# Mutating a minibinder against a DUF3168 domain-containing protein

The target was a DUF3168 domain-containing protein from Rhodospirillales, possibly one domain of a longer chain. The site lay mostly on its β-strands, with a few residues from loops and a helix, and mixed charged, polar and hydrophobic side chains.

Target sequence: MSPDASLAVQGAVFALLAADSGLGALIGPRLHDRRPEGAGFPHVVIGEASCLPDDSCTRAGQVHVLTLHAWSRYRGRAEAKRILAAMTAALHRQVPVLGGAHACVQARVTYGAVLDDGDGVTTHGVLRLRVVTEAITPHTT

The starting design, a 76-residue helical minibinder: SRRMTEEEEDIANFPIDALGPKGAKLLAAIRAGDRDRAIELMRKYLAGADDPEDREERERQLRTFLAFYDWYRANH

Folding the sequences together gives this model.
Amino acid sequence: MSPDASLAVQGAVFALLAADSGLGALIGPRLHDRRPEGAGFPHVVIGEASCLPDDSCTRAGQVHVLTLHAWSRYRGRAEAKRILAAMTAALHRQVPVLGGAHACVQARVTYGAVLDDGDGVTTHGVLRLRVVTEAITPHTT
Amino acid sequence: SRRMTEEEEDIANFPIDALGPKGAKLLAAIRAGDRDRAIELMRKYLAGADDPEDREERERQLRTFLAFYDWYRANH
Repeated sequence: MSPDASLAVQGAVFALLAADSGLGALIGPRLHDRRPEGAGFPHVVIGEASCLPDDSCTRAGQVHVLTLHAWSRYRGRAEAKRILAAMTAALHRQVPVLGGAHACVQARVTYGAVLDDGDGVTTHGVLRLRVVTEAITPHTT
Repeated sequence: SRRMTEEEEDIANFPIDALGPKGAKLLAAIRAGDRDRAIELMRKYLAGADDPEDREERERQLRTFLAFYDWYRANH
């Protein structure tokens, strides 16, 4: 049992996104936890993550902040906006099951924006997710 | 001592570090205290400049960024 929930959180976020039919209709299988060389468009990358202890918790708890990126080359901005909306629907206020002895207490989207990438063809969506976790009683002690 | 509110925490977690070269230029303007430059850059980077359908969303995004600007200046 890991005292740090970061891997469980990343796995749960990946699983929620991979299972979401609305997102799947937009990006197909192009969901990555590390951007592959020559990635096809559109795609989503689960990017930067950090965590800190939750000082208000009487059990071992953490606050996780994750950044998700969407990259689109559709004419206009509609595809990137739809991808951000689908990710938000899949993640915001969801309480995913985490593996092991961790519980998700809260997950909420705290930021989302669509930016022009500067090459005239690529649109970059950025979404930030805040996840609160706490330890639960181990099932294998 | 003072604990950050949830709203303040969200402001502090603006994804300046996740915007690549754009983030670096925005942060440089913030550190310089050049508010007009920061606004100019952020408006430039937000997609769909001058698209009426997205104007309100872009203004919300600019206000979100400027809350981070103010927080950063107050805490650094």

All structures and binding effects described here were computed, and none was measured. Each step mutated the parent sequence, meaning the best design up to that point.

## Helix 1 and the target's arginines

The first step, E9S, left predicted binding unchanged. The binder's Glu9 had formed a salt bridge with target Arg130, whereas the short serine made no lasting contact. That ion pair apparently added little, as is common where water competes for the charges. The parent sequence kept Glu9.

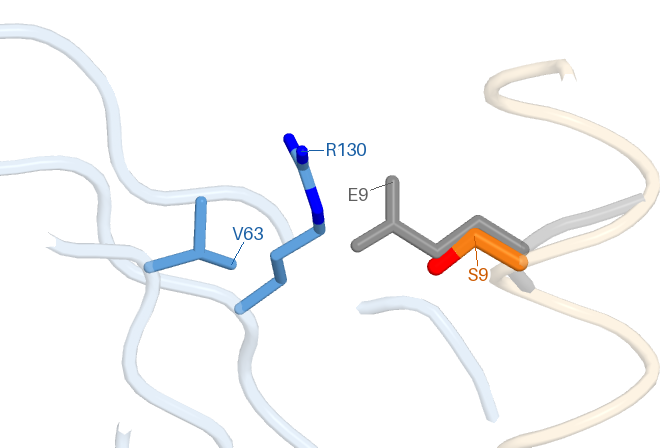
E9S beside target Val63 and Arg130, with the old side chain in gray, the new one in orange and target residues in blue. Dashes in these pictures mark polar contacts in a single prediction; the discussion ignores those that don't recur across predictions.

E6S, one helical turn earlier, reduced predicted binding and was dropped. The binder's Glu6 had rested against target Arg108 and paired with the charges of Arg108 and Arg130, and serine kept none of this. Glu6 seemed to matter more than Glu9, perhaps because it combined packing with charge pairing.

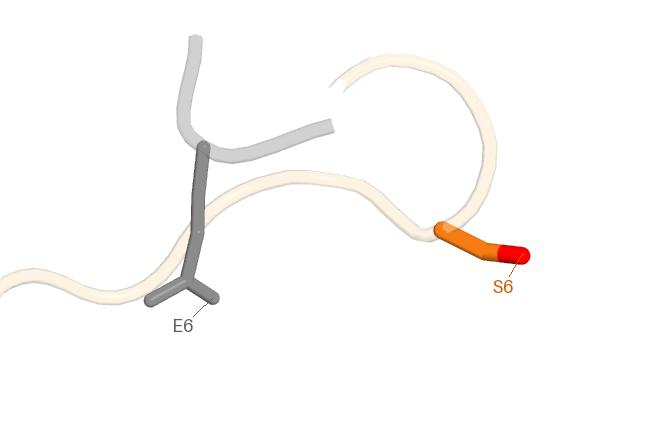
E6S, with the old binder laid onto the new pose and no target residue close enough to be drawn.

Combining E9Q, D10Q and A18L gave a far poorer predicted binder. In the parent sequence, Glu9 had paired with target Arg130, Asp10 had engaged target Arg108 and Thr110, and Ala18 had sat against target Thr67. The mutant could not be placed reliably on the target, so its contacts were unknown. Lost negative charge and crowding by leucine were both plausible causes.

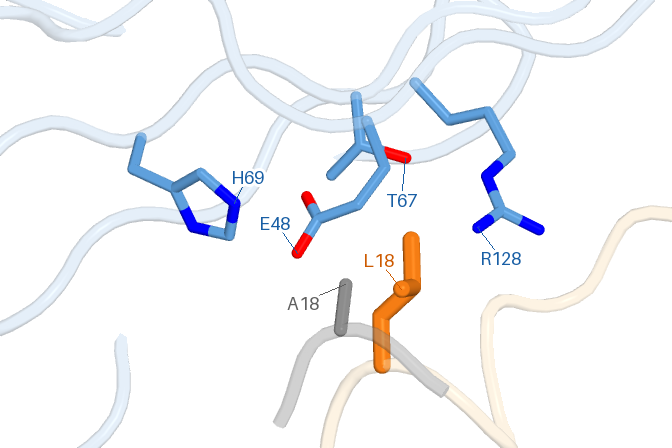
A18L with target Glu48, Thr67, His69 and Arg128.

## Helix 4, the loop before it and helix 1

N13Q, D54R and Q61W together were predicted to be severely damaging. The binder's Asp54 had formed a salt bridge with target Lys81, and arginine put a like charge there instead. Binder Trp61 kept the hydrogen bond to the backbone of target Gly112 but lost glutamine's contacts with target Tyr111. Either change might have outweighed the gains, which included binder Gln13 lying against target Val65 and Arg130, and binder Glu57 pairing with Lys81.

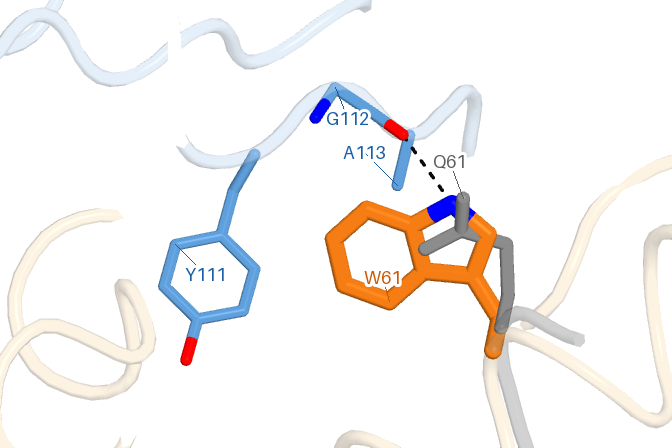
Q61W next to target Tyr111, Gly112 and Ala113.

The next step, E6M with D10E and L46F, was expected to reduce affinity and was also discarded. The binder's Met6 and Glu10 only grazed target Arg108, where the original residues had formed salt bridges. In the loop, binder Phe46 pressed against target Ala113 and Leu115, but its neighbor Ala47 lost its backbone hydrogen bond to target Val114 and its packing on Val114 and Arg77. The loss at position 6 echoed E6S, though no mutation could be blamed individually.

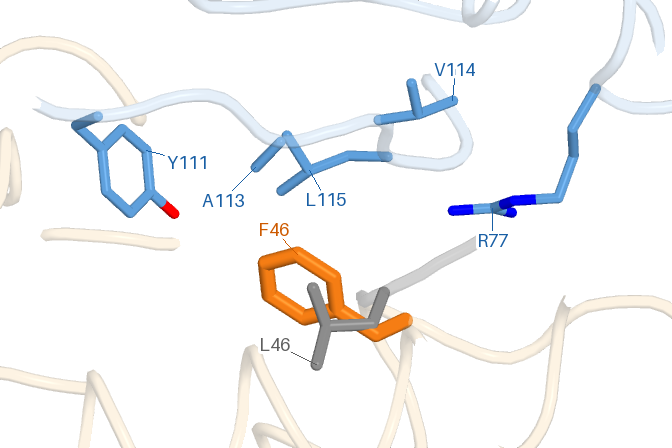
L46F among target Arg77, Tyr111, Ala113, Val114 and Leu115.

Q61D improved predicted binding. The binder's Gln61 had hydrogen-bonded to target Tyr111 and the Gly112 backbone while lying against Tyr111 and Ala113. Aspartate traded those contacts for a salt bridge with target Arg77. Binder Glu57 also paired with target Arg77 and Lys81, although binder Lys22 lost its bridge to target Asp117. A closer charge match to this basic patch probably helped, and the mutant became the parent sequence.

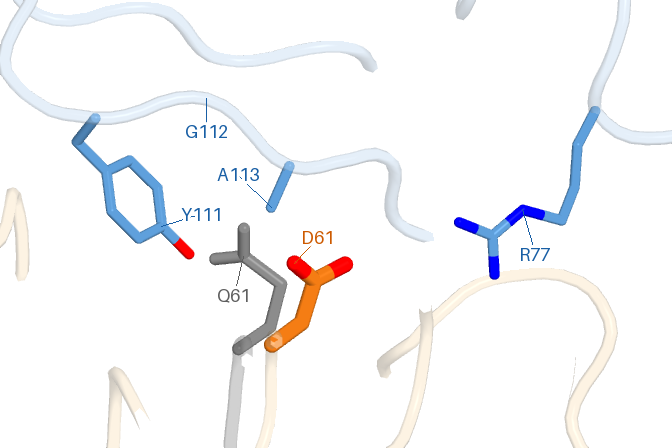
Q61D with target Arg77, Tyr111, Gly112 and Ala113.

Adding E9Q and N13D produced a far better predicted binder, and both were carried forward. The binder's Asn13 had offered only a backbone hydrogen bond to target Arg128. Aspartate kept it, settled against target Val65 and Thr110, hydrogen-bonded to Thr110 and formed a salt bridge with Arg130. Binder Gln9 gave up the charge pairing with Arg130 but still leaned on it, and hydrogen-bonded to target Arg108.

Elsewhere, binder Glu6 reached target Arg93 and binder Lys22 regained target Asp117, while binder Glu57 and Asp61 lost their bridges to target Arg77. Position 13 may have been a better place than position 9 for an acid facing Arg130, but neither mutation was tested alone.

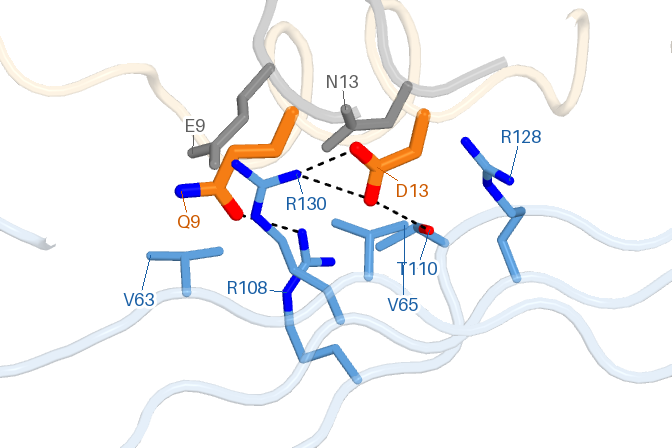
N13D and E9Q facing target Val65, Arg108, Thr110, Arg128 and Arg130.

## Loop contacts and the flanking helices

With D13N and A47P, predicted binding fell sharply. No trustworthy arrangement of the complex emerged, so only the old contacts offered clues. Asparagine removed the charge that binder Asp13 had presented to target Arg130. Binder Ala47 had shared a backbone hydrogen bond with target Val114, which proline, being rigid and lacking an amide hydrogen, could have disrupted.

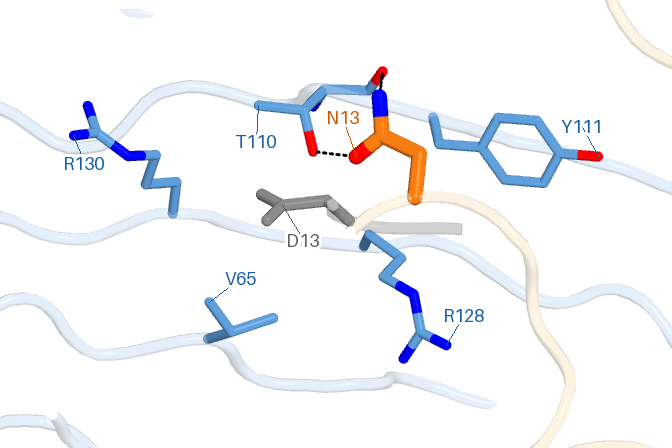
D13N near target Val65, Thr110, Tyr111, Arg128 and Arg130.

P15A, L46Y and E57R were together expected to reduce affinity greatly, and the parent sequence again stayed as it was. The binder's Pro15 had nestled against target Tyr111, Val126 and Arg128, its Glu57 had paired with target Lys81, and its Leu46 had only brushed the surface. The mutant's position was too uncertain to interpret. Lost proline packing and charge reversal near Lys81 were reasonable suspects, without excluding the bulky tyrosine.

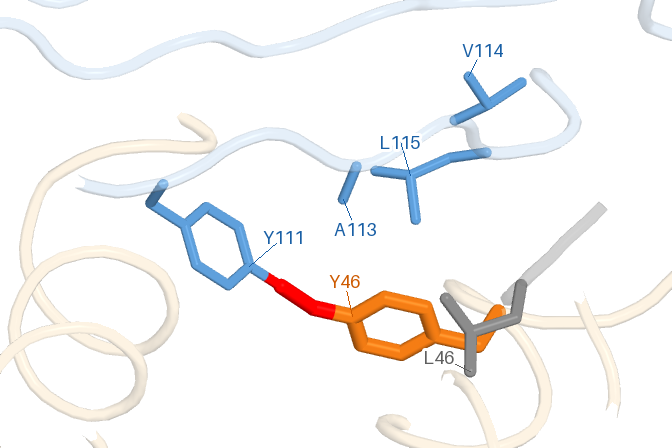
L46Y alongside target Tyr111, Ala113, Val114 and Leu115.

T64I was predicted to be tolerated, with no gain, and was not kept. Threonine and isoleucine at binder position 64 both lay against target Tyr111, while binder Ala47 slipped away from target Asp116 in the mutant. Either β-branched side chain seemed adequate beside the aromatic ring.

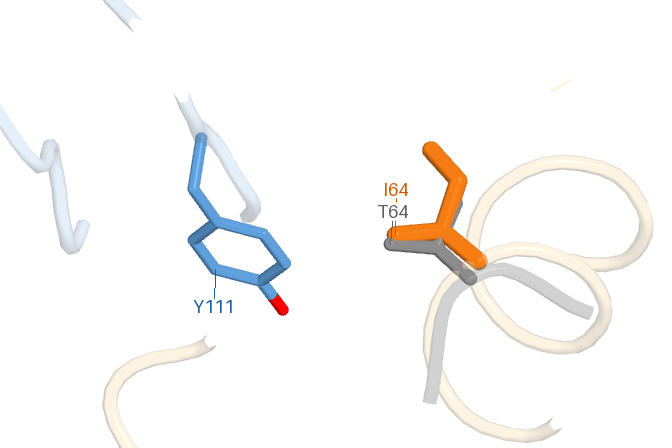
T64I beside target Tyr111.

A47S made no appreciable difference to predicted binding, so alanine stayed. The binder's Ala47 had touched target Arg77, Val114, Leu115 and Asp116 and hydrogen-bonded to the Val114 backbone. Serine replaced all this with a hydrogen bond to Asp116. New contacts from binder Leu46 to target Arg77 and Leu115, and from binder Arg58 to Arg77, may have compensated.

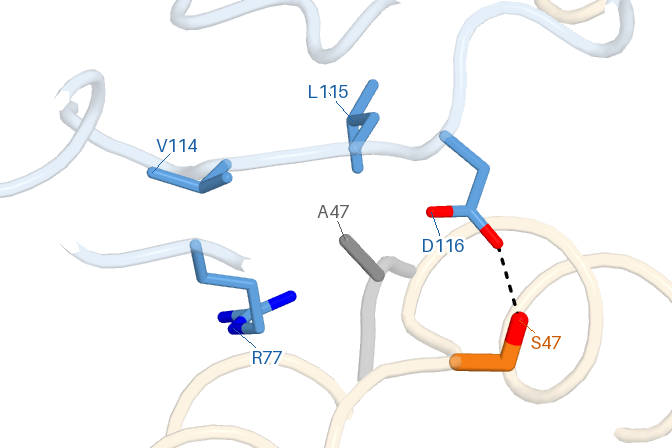
A47S with target Arg77, Val114, Leu115 and Asp116.

The combination of A12Q, D61Q and L62I was predicted to be advantageous and became the parent sequence. By then the binder's Asp61 had only skimmed target Gly112 and Ala113. Glutamine restored the hydrogen bonds to target Tyr111 and the Gly112 backbone, along with packing on Tyr111 and Ala113. Binder Asp13 also gained packing against target Arg130, while binder Lys22 and Glu57 lost their salt bridges.

The reversal made sense if aspartate's earlier benefit had depended on its since-lost bridge to target Arg77. Binder positions 12 and 62 had no stable target contact before or after, but could have contributed indirectly.

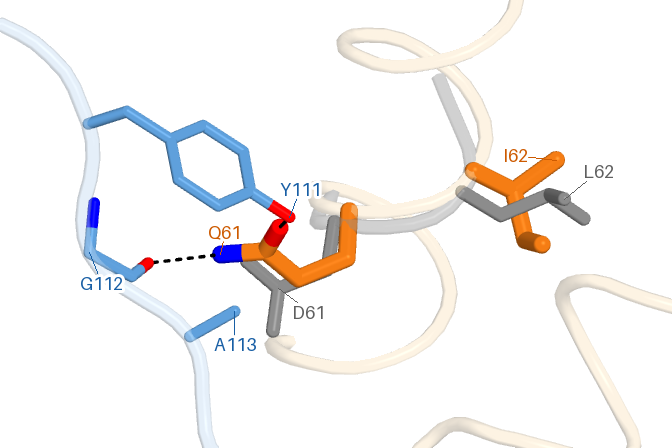
D61Q and L62I with target Tyr111, Gly112 and Ala113.

## The binder's N-terminal region and loops

Predicted binding was reduced by R3Y with Q9P. The binder's Arg3 had lain against target Ser56 and hydrogen-bonded to its backbone, whereas tyrosine found no steady partner. Binder Pro9 lost glutamine's contacts with target Arg108 and Arg130, and binder Glu6 let go of target Arg93 and Arg108. Proline may have distorted helix 1, and new contacts, including binder Asp10 with Arg130, apparently did not make up for the losses.

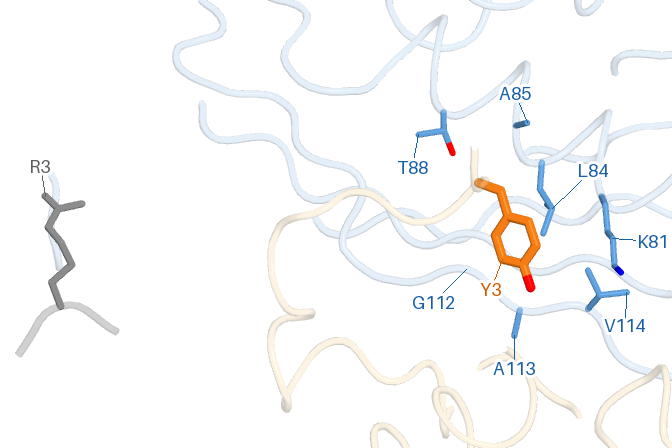
R3Y, with the old binder laid onto the new pose and target residues including Lys81, Leu84, Ala85 and Thr88.

S1Y plus Q9D made a poorer predicted binder, which was likewise set aside. Binder position 1 held no lasting contact in either form. Binder Asp9 formed a salt bridge with target Arg130 but lost glutamine's hydrogen bond to target Arg108, and binder Asp13 no longer packed against Arg130. The two acids might have competed for that arginine, although an effect of the tyrosine could not be excluded.

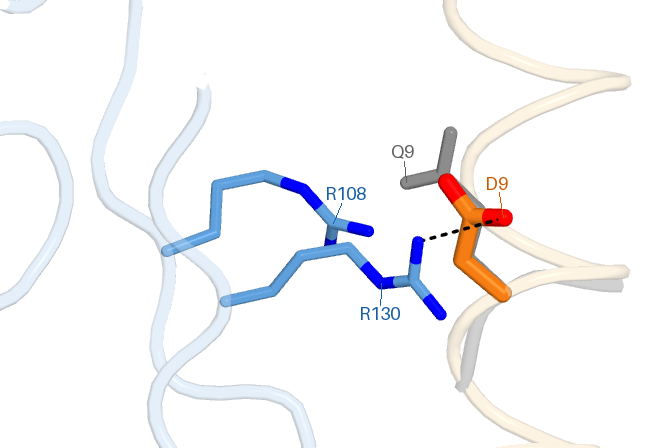
Q9D with target Arg108 and Arg130.

After L46I, predicted binding was essentially unchanged, and leucine was retained. Both isomers made only glancing contact with target Val114, Leu115 and Asp116, so moving the branch point probably mattered little. Binder Lys22 recovered its bridge to target Asp117, while binder Asp13 lost packing on target Arg130.

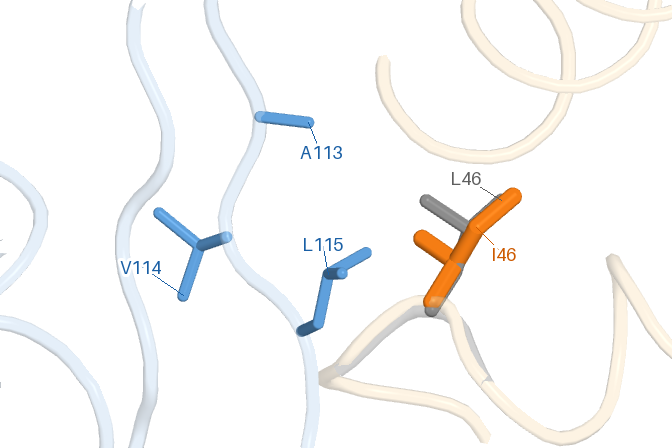
L46I near target Ala113, Val114 and Leu115.

P15S was predicted to be highly damaging and was rejected. The binder's Pro15 had fitted against target Tyr111, Val126 and Arg128, and serine retained only Arg128. Backbone hydrogen bonds formed from binder Gln12 and Phe14 to Arg128, but binder Glu6 lost its hold on target Arg93 and Arg108. Proline likely supplied both a nonpolar surface and a rigid turn that positioned helix 1.

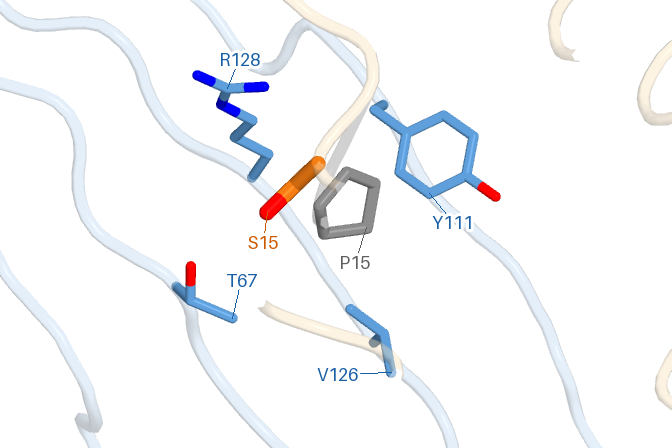
P15S among target Thr67, Tyr111, Val126 and Arg128.

## The whole interface

The best design came from the A12Q, D61Q and L62I step, and differed from the start by E9Q, A12Q, N13D and L62I. It was a far better predicted binder than the starting design, with a confidently modelled interface.

Its sequence: SRRMTEEEQDIQDFPIDALGPKGAKLLAAIRAGDRDRAIELMRKYLAGADDPEDREERERQIRTFLAFYDWYRANH

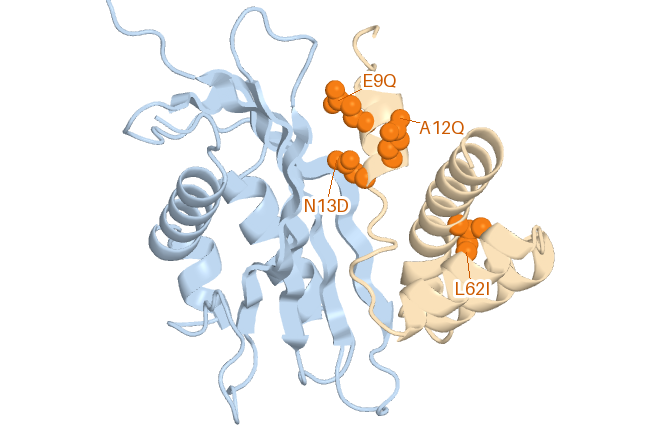
The final complex, with the target in pale blue, the binder in pale orange and side chains that differ from the start as orange spheres.

Against this target, the predictions favored well-placed acids around a small nonpolar center. On binder helix 1, that meant Glu6 facing target Arg93 and Arg108, Asp10 facing Arg108, and Asp13 facing Thr110 and Arg130, accompanied by a neutral Gln9. Binder Pro15 belonged against target Tyr111 and Val126. Single mutations supported Glu6 and Pro15 most directly, whereas the case for Asp10, Asp13 and Gln9 rested on combinations.

Further along, the favored design used the backbones of Tyr45 and Ala47 to bond with target Asp116 and Val114. Its Asp50, Asp51 and Asp54 met target Arg77, with Asp54 also reaching target Lys81. Binder position 61 depended on context, suiting aspartate when it reached Arg77 and glutamine when it engaged target Tyr111. Modest swaps at binder positions 46, 47 and 64 were tolerated without benefit.

The predictions argued against serine at binder positions 6 and 15. More tentatively, since these mutations came in groups, they disfavored positive charge near target Lys81, proline at binder positions 9 or 47, and an aspartate at position 9 alongside Asp13.